Fitting a nanobody to an acidic face of glycine cleavage system H protein

A surface that mixes carboxylates with nonpolar side chains poses a chemical problem: a binder must cover the nonpolar parts while compensating any charges it strips of water. Here that surface belonged to the glycine cleavage system H protein of Anaeromyxobacter dehalogenans, and the binder was a nanobody. All structures and binding outcomes below were predicted by computation, not measured.

Target sequence: MEIPEDLRYTREHEWARRKGSAIVVGITDFAQQQLGDVVYVELPDVGDPVKKGESFGVVESTKAVSELFAPISGKVIEVNDPLSDAPETINEDPYEEGWMITIEPSDPKDLEALMDAAAYKAFVEEQE

Starting nanobody: EVQLVESGGGVVQPGGSLRLSCAASGFTFRFAIMAWYRQAAGIERELIASIIRRRSIDYVDSVKGRFTISRDNSENTMYLQMNSLRAEDTGLYYCARGPSFFGGTIYWGQGTLVTVSS

Modelled complex:
């Protein structure tokens, strides 16, 4: 199970990466392992608002369906459109090619409230 | 605050039809997984149908072909069209947000009663 040290994490297993003033979002290696083979993903449109803790999309695997929760509030400025044709990319490369959306944050300090890698690792180990 | 308000329940004869509605507020509706559950007397709530944005995910076998789940994201409303009703369809029908595999709290409405009897 891979947990990059430069990312921030939610309790719903989303990761957040700083990219300049923007935040890139996806799901963790743990989440994709728990879901299994991803067969469907639905993401918002560029320009859509997102609110911290509210759903920005849906992922479906062969065994489960999950909402995807925004780690921070803001506006969607980029969407990984190729995922709709190749959702298995989320399983194969969750931290790079499996990215989902990019958010222009309303308040950049919201990222600081998320778990760092050590906290997320402890969280995952206590649940399972 | 998540609010789910069901309506459309009532008394109907076997073979009849009802349409249930669920008005939702307090969350981003268009990406929420939505579902209908029912609870007959003495039985646990059972999932009967679920829907994501534009696609039904599941129906329990006992309602397939008779019940149709749908949603109108512009009105923040989910529907259940129930046709060819049977006595065993009697129960309390709940609108739910969820279940989602991660973030797995299911939010419930208060339920609307459907009674199928002669």
């Amino acid at each position: 199970m891979e947990i990059p040290e430069d990312l921030r994490y939610t309790r719903e297993h989303e990761w957040a990466r700083r990219k300049g003033s923007a935040i890139v979002v996806g799901i963790t290696d743990f989440a994709q392992q728990q879901l299994g083979d991803v067969v469907y993903v639905e993401l918002p449109d560029v320009g859509d608002p997102v609110k911290k803790g509210e759903s920005f999309g849906v992922v479906e695997s062969t065994k489960a369906v999950s909402e995807l929760f925004a780690p921070i509030s803001g506006k969607v400025i980029e969407v990984n459109d190729p995922l709709s044709d190749a959702p298995e990319t989320i399983n194969e490369d969750p931290y790079e090619e499996g990215w989902m959306i990019t958010i222009e944050p309303s308040d950049p300090k919201d990222l600081e409230a998320l778990m760092d890698a050590a906290a997320y690792k402890a969280f995952v180990e206590e649940q399972e | 605050e998540v609010q789910l308000v069901e309506s459309g329940g009532g008394v109907v004869q076997p073979g009849g039809s009802l349409r249930l509605s669920c008005a939702a507020s307090g969350f981003t509706f268009r990406f929420a997984i939505m579902a209908w559950y029912r609870q007959a007397a003495g039985i646990e709530r059972e999932l009967i149908a679920s829907i994501i944005r534009r696609r039904s995910i599941d129906y329990v076998d006992s309602v397939k072909g008779r019940f149709t789940i749908s949603r109108d994201n512009s009105e923040n409303t989910m529907y259940l069209q129930m046709n060819s009703l049977r006595a065993e369809d009697t129960g309390l029908y709940y609108c739910a947000r969820g279940p989602s595999f991660f973030g797995g709290t299911i939010y419930w409405g208060q339920g609307t009663l459907v009674t199928v009897s002669s």

Numbering is sequential along each chain, not by an antibody scheme, and residues belong to the binder unless assigned to the target. Each round altered the best design so far, the parent, and its replacements were carried forward only where stated.

Round 1. Relative to the parent, p.Ala32His/p.Phe102Ile was predicted to bind far worse. In CDR3, Phe102 had rested against target His13, Ala31, Gln34 and Leu35, whereas isoleucine met target Glu12 and Phe69. His32 in CDR1 added hydrogen bonds, but the pose shifted and Arg97 lost its salt bridge to target Glu67. Either replacement could have been responsible.

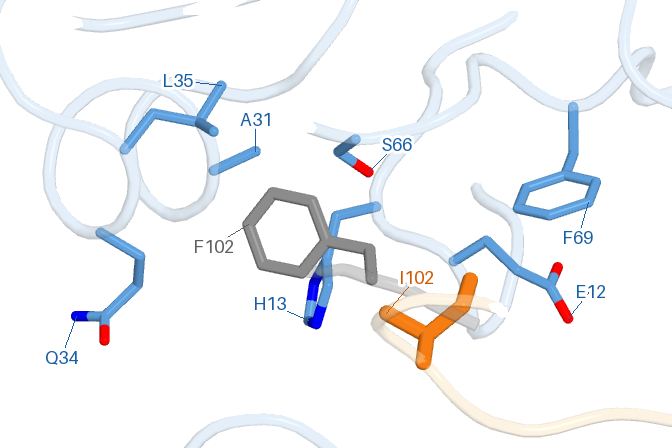
The p.Phe102Ile replacement, old side chain gray and new orange, with target residues including His13, Leu35 and Phe69 in blue. The close-ups each come from a single predicted structure, whose polar contacts are dashed; the text follows the consensus of the predictions, so the two can differ.

Round 2. The predicted status of p.Arg97Tyr/p.Phe101Trp was greatly diminished affinity. Tyr97 offered target Glu67 a hydrogen bond in place of a salt bridge. Trp101 kept phenylalanine's neighbours but lost the backbone hydrogen bond to target Val65. Lost charge pairing and added bulk in CDR3 were both plausible costs.

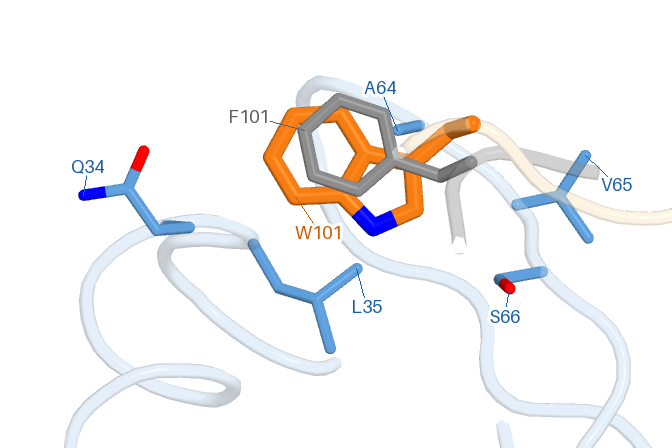
The p.Phe101Trp replacement beside target Gln34, Leu35 and Val65.

Round 3. For p.Ile33Arg/p.Ser100His, the computed call was essentially no difference. Arg33 exchanged isoleucine's packing along target Val65 to Glu67 for a hydrogen bond to that strand's backbone. His100 bonded to target Glu67 and touched target Phe69, so gains may have offset losses.

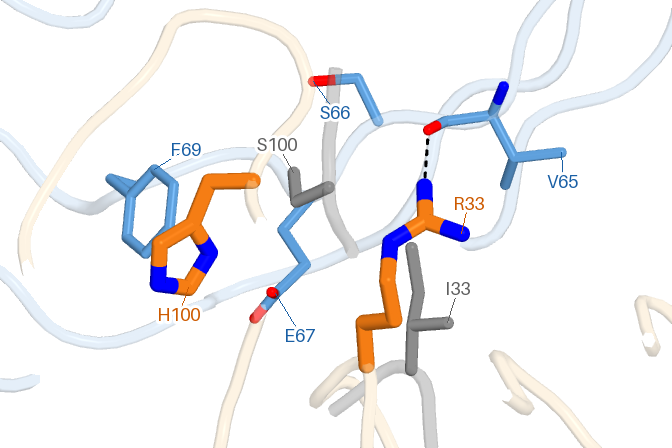
The p.Ile33Arg/p.Ser100His pair with target Val65, Glu67 and Phe69.

Round 4. As for p.Ser100Asn/p.Phe101Lys, the modelled binder ended up binding about as well as before. Asn100 preserved the bond to the backbone of target Glu67. Lys101 still lay against target Gln34, Leu35 and Ala64, suggesting that its methylene chain could stand in for the ring.

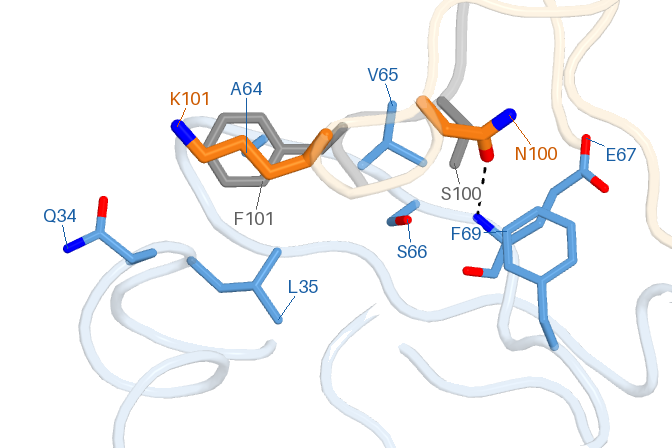
The p.Ser100Asn/p.Phe101Lys pair with target Leu35, Ala64 and Glu67.

Round 5. Consider p.Ile33Val/p.Met34Leu/p.Gly103Asp, which worsened predicted binding. The shorter Val33 no longer reached target Ser66, and position 34 made no lasting contact either way. Asp103 touched target Phe69 but brought a negative charge near target Glu12, a possible source of repulsion.

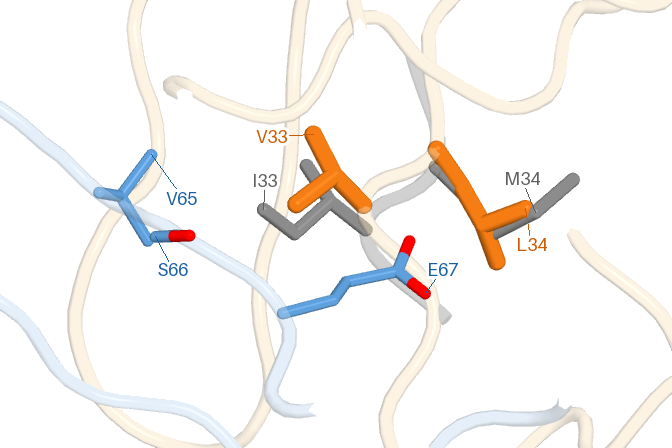
The p.Ile33Val/p.Met34Leu pair with target Val65, Ser66 and Glu67.

Round 6. Relative to the parent, p.Arg54Ser/p.Gly103Asn/p.Gly104Pro was expected to bind better, and it became the new parent. Asn103 settled against target Phe69, which glycine had only grazed, although two CDR3 backbone hydrogen bonds disappeared. Positions 54 and 104 had no consistent contacts before or after. Proline may have stiffened the loop, but no replacement was tested alone.

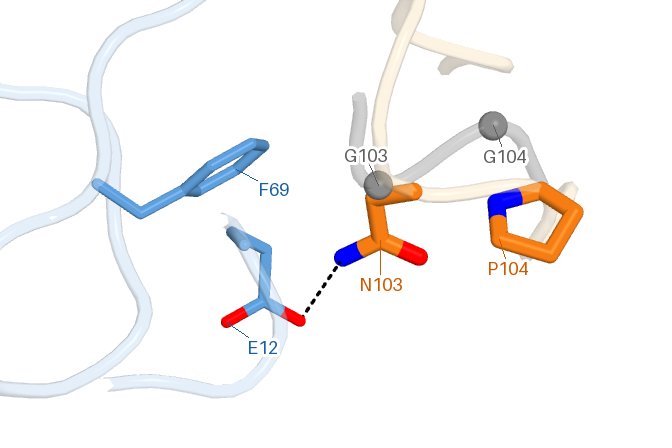
The p.Gly103Asn/p.Gly104Pro pair with target Glu12 and Phe69.

Round 7. For p.Ala32Asn/p.Arg53Asn, predicted affinity was sharply diminished. In CDR2, Asn53 touched target Tyr40 and gave up arginine's salt bridge to target Glu42. Asn32 bonded to target Ser55, while Arg97 again lost its pairing with target Glu67. Enlarging position 32 may have disturbed nearby contacts.

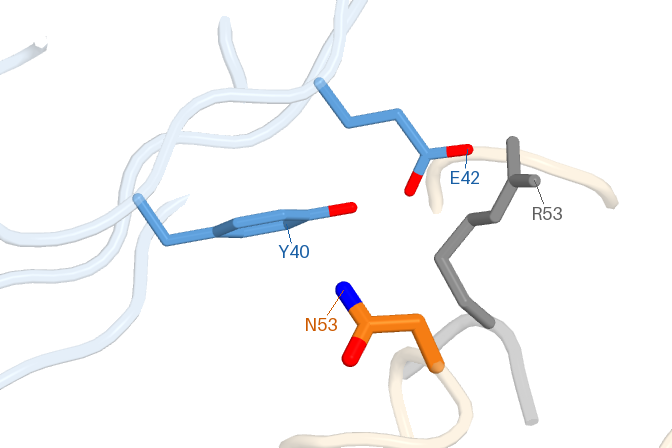
The p.Arg53Asn replacement with target Tyr40 and Glu42.

Round 8. On p.Ile57Leu/p.Asn103Lys, the computed call was better binding, and both were carried forward. Leu57 reached target Val65, which isoleucine had not held in the parent. Lys103 stayed on target Phe69 and extended to target Glu12, where a positive charge probably suited the carboxylate, though no salt bridge appeared.

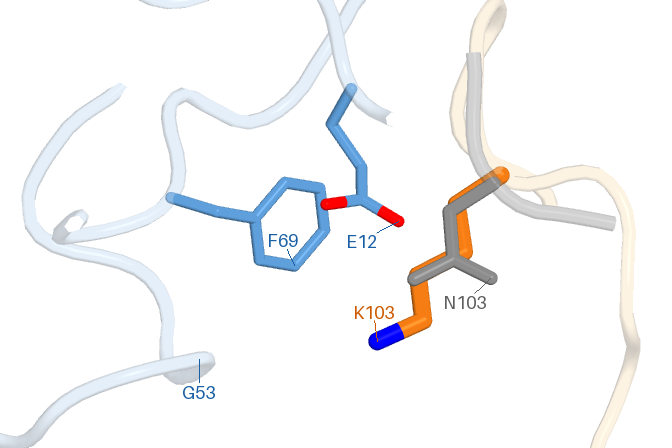
The p.Asn103Lys replacement with target Glu12, Gly53 and Phe69.

Round 9. As for p.Ala32Met/p.Phe101Thr/p.Lys103Tyr, the binder ended up with far worse predicted binding. The small Thr101 lost packing against target Gln34 and Ser66, Tyr103 relinquished target Glu12, and Met32 pressed against target Glu67 and Phe69. Thinner CDR3 coverage or crowding at position 32 could have explained the drop.

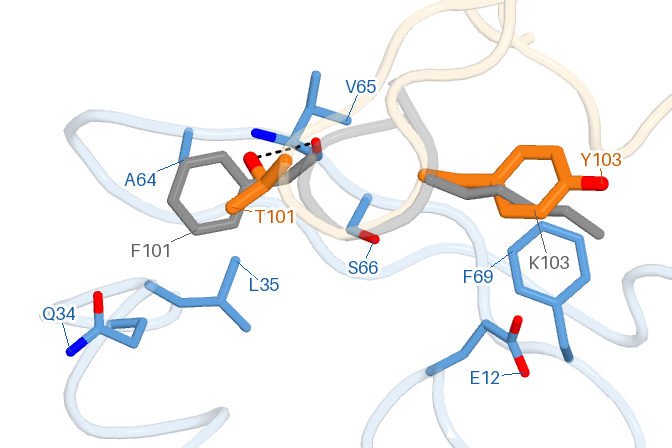
The p.Phe101Thr/p.Lys103Tyr pair with target Glu12, Gln34, Leu35 and Phe69.

Round 10. Consider p.Ile33Arg/p.Arg53Gly, which improved modelled binding and became the parent. Arg33 retained only the backbone hydrogen bond to target Glu67, and Gly53 scarcely brushed target Glu42, where arginine had packed. These local losses did not explain the gain. It may have arisen elsewhere, as Arg30 paired with target Asp45, Phe31 reached target Val58 and Ile52 met target Val65.

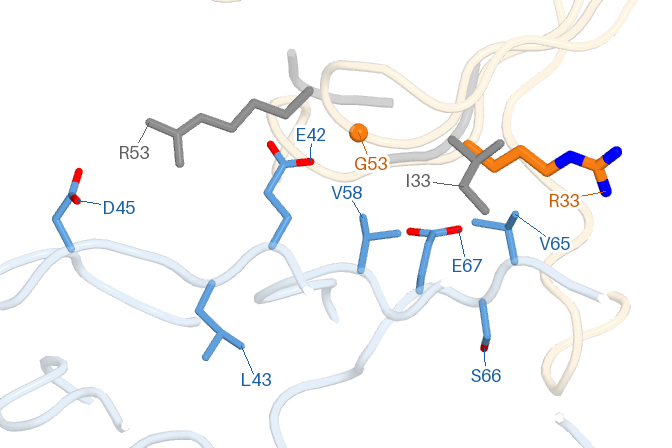
The p.Ile33Arg/p.Arg53Gly pair with target Glu42, Val58, Val65 and Glu67.

Round 11. Relative to the parent, p.Phe31Val/p.Ala32Tyr was predicted to bind far worse. Phe31 had spanned two target segments, Glu42 to Pro44 and Ser55 to Val58, but valine reached only the second. Tyr32 bonded to target Glu54 while Thr28 lost its hold there, so the new contact may merely have displaced an old one.

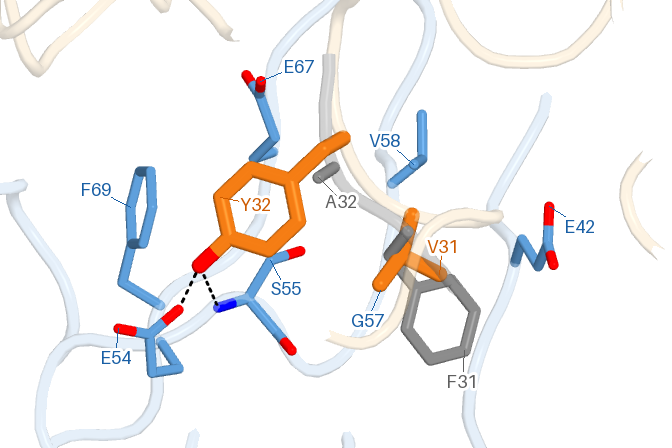
The p.Phe31Val/p.Ala32Tyr pair with target Glu42, Glu54, Ser55 and Val58.

Round 12. The computed status of p.Thr28Tyr/p.Phe31Ile/p.Ser56Phe was greatly reduced affinity. Ile31 covered only target Ser55 to Gly57. Tyr28 and Phe56 lost side-chain hydrogen bonds to target Glu54 and Glu60, respectively. The added packing of Phe56 against target Tyr40 and Val58 apparently could not compensate.

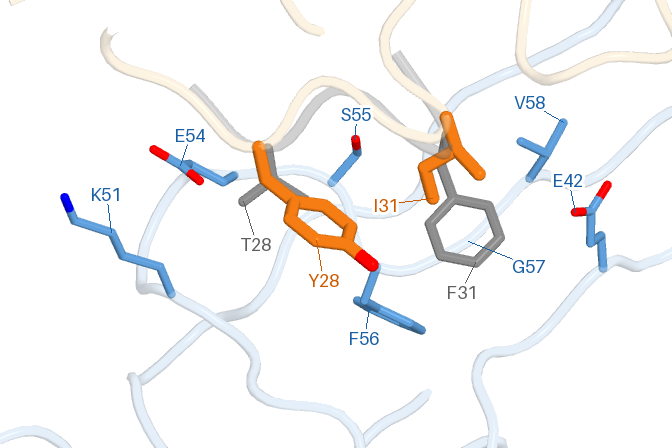
The p.Thr28Tyr/p.Phe31Ile pair with target Glu54, Ser55, Phe56 and Gly57.

Round 13. For p.Phe29Ile/p.Ser54Arg/p.Arg55Gly, the predicted call was worse binding. Gly55 abandoned the packing against target Tyr40 and the salt bridge to target Glu60, but Arg54 took over both. Position 29 had no stable target contact, yet Thr28 let go of target Glu54, hinting that Phe29 had supported the shape of CDR1.

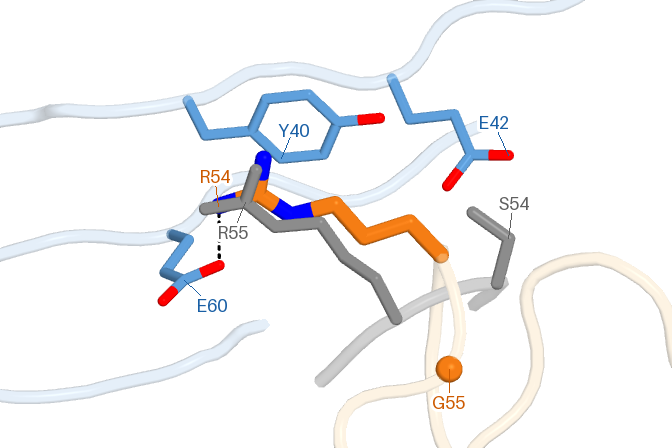
The p.Ser54Arg/p.Arg55Gly pair with target Tyr40, Glu42 and Glu60.

Round 14. As for p.Phe31Trp/p.Ala32Lys/p.Arg55Leu, the modelled binder ended up binding worse. Despite its size, Trp31 missed target Glu42 and Leu43, suggesting that shape mattered more than bulk. Lys32 gained a salt bridge to target Glu67, while Leu55 forfeited the one to target Glu60.

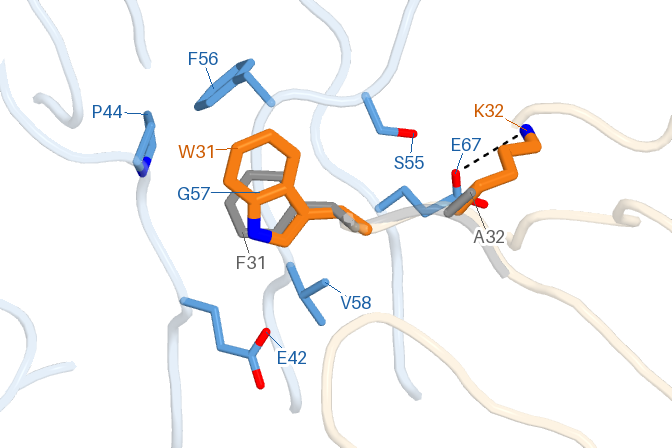
The p.Phe31Trp/p.Ala32Lys pair with target Glu42, Pro44, Phe56 and Glu67.

Round 15. Consider p.Ser54Ala/p.Leu57Ile/p.Lys103Asp, which left predicted binding about the same. Ala54 kept the backbone hydrogen bond to target Glu42, and position 57 now lacked steady contacts with either side chain. Asp103 remained on target Phe69 near target Glu12. Any repulsion seemed modest or offset, which cautioned against blaming aspartate alone in round 5.

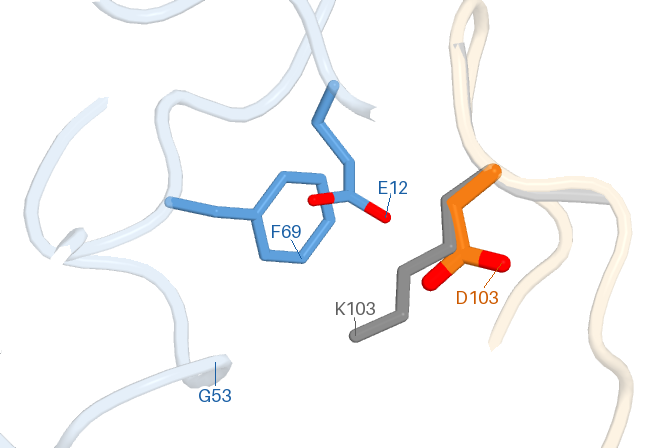
The p.Lys103Asp replacement with target Glu12, Gly53 and Phe69.

Round 16. Relative to the parent, p.Phe31Arg/p.Arg55Val was expected to bind far worse. Arg31 formed a salt bridge with target Glu42 but left target Pro44, Ser55 and Phe56. Val55 could not pair with target Glu60, and Arg30 lost its bridges to target Asp45 and Asp48. One new ion pair apparently could not repay those losses.

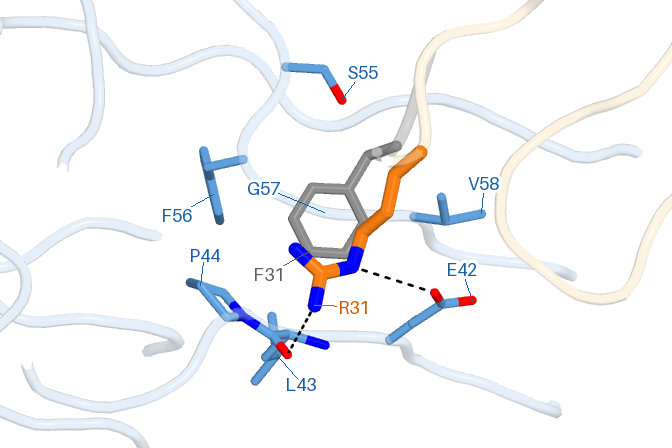
The p.Phe31Arg replacement with target Glu42, Pro44, Ser55 and Phe56.

The best design overall came from round 10. It differed from the start by p.Ile33Arg/p.Arg53Gly/p.Arg54Ser/p.Ile57Leu/p.Gly103Lys/p.Gly104Pro and was predicted to bind far better, with a confidently modelled interface.

Final nanobody: EVQLVESGGGVVQPGGSLRLSCAASGFTFRFARMAWYRQAAGIERELIASIIGSRSLDYVDSVKGRFTISRDNSENTMYLQMNSLRAEDTGLYYCARGPSFFKPTIYWGQGTLVTVSS

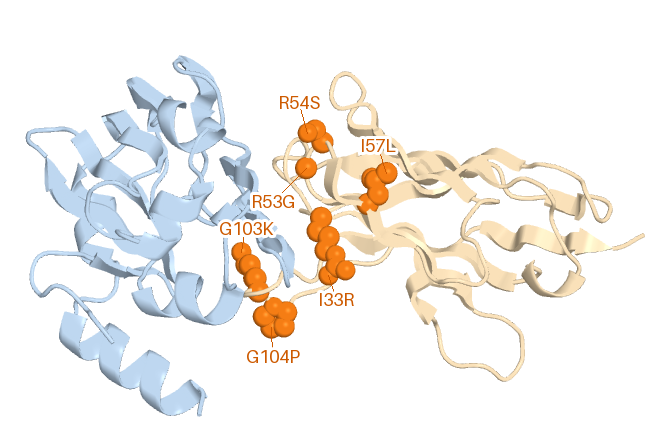
The final complex, target pale blue and binder pale orange, with side chains that differ from the start as orange spheres.

Against this target, the predictions favored aromatic packing bordered by partners for its carboxylates. Phe31 bridged two target segments, while Phe101 and Phe102 covered target Gln34 and Leu35, although a long lysine was tolerated at 101. Arg30, Arg55 and Arg97 supplied salt bridges, and the small hydroxyl side chains of Thr28, Ser54, Ser56 and Ser100 bonded to target glutamates. The favored combination also included arginine at 33, glycine at 53 and lysine at 103.

The predictions argued against replacing Phe31, enlarging Ala32, or removing Arg55, Arg97 or Phe102, though these changes always came with others. They favored positive charge only in certain places: even on this acidic surface, designs that gained a salt bridge while shrinking the footprint of position 31 fared worse.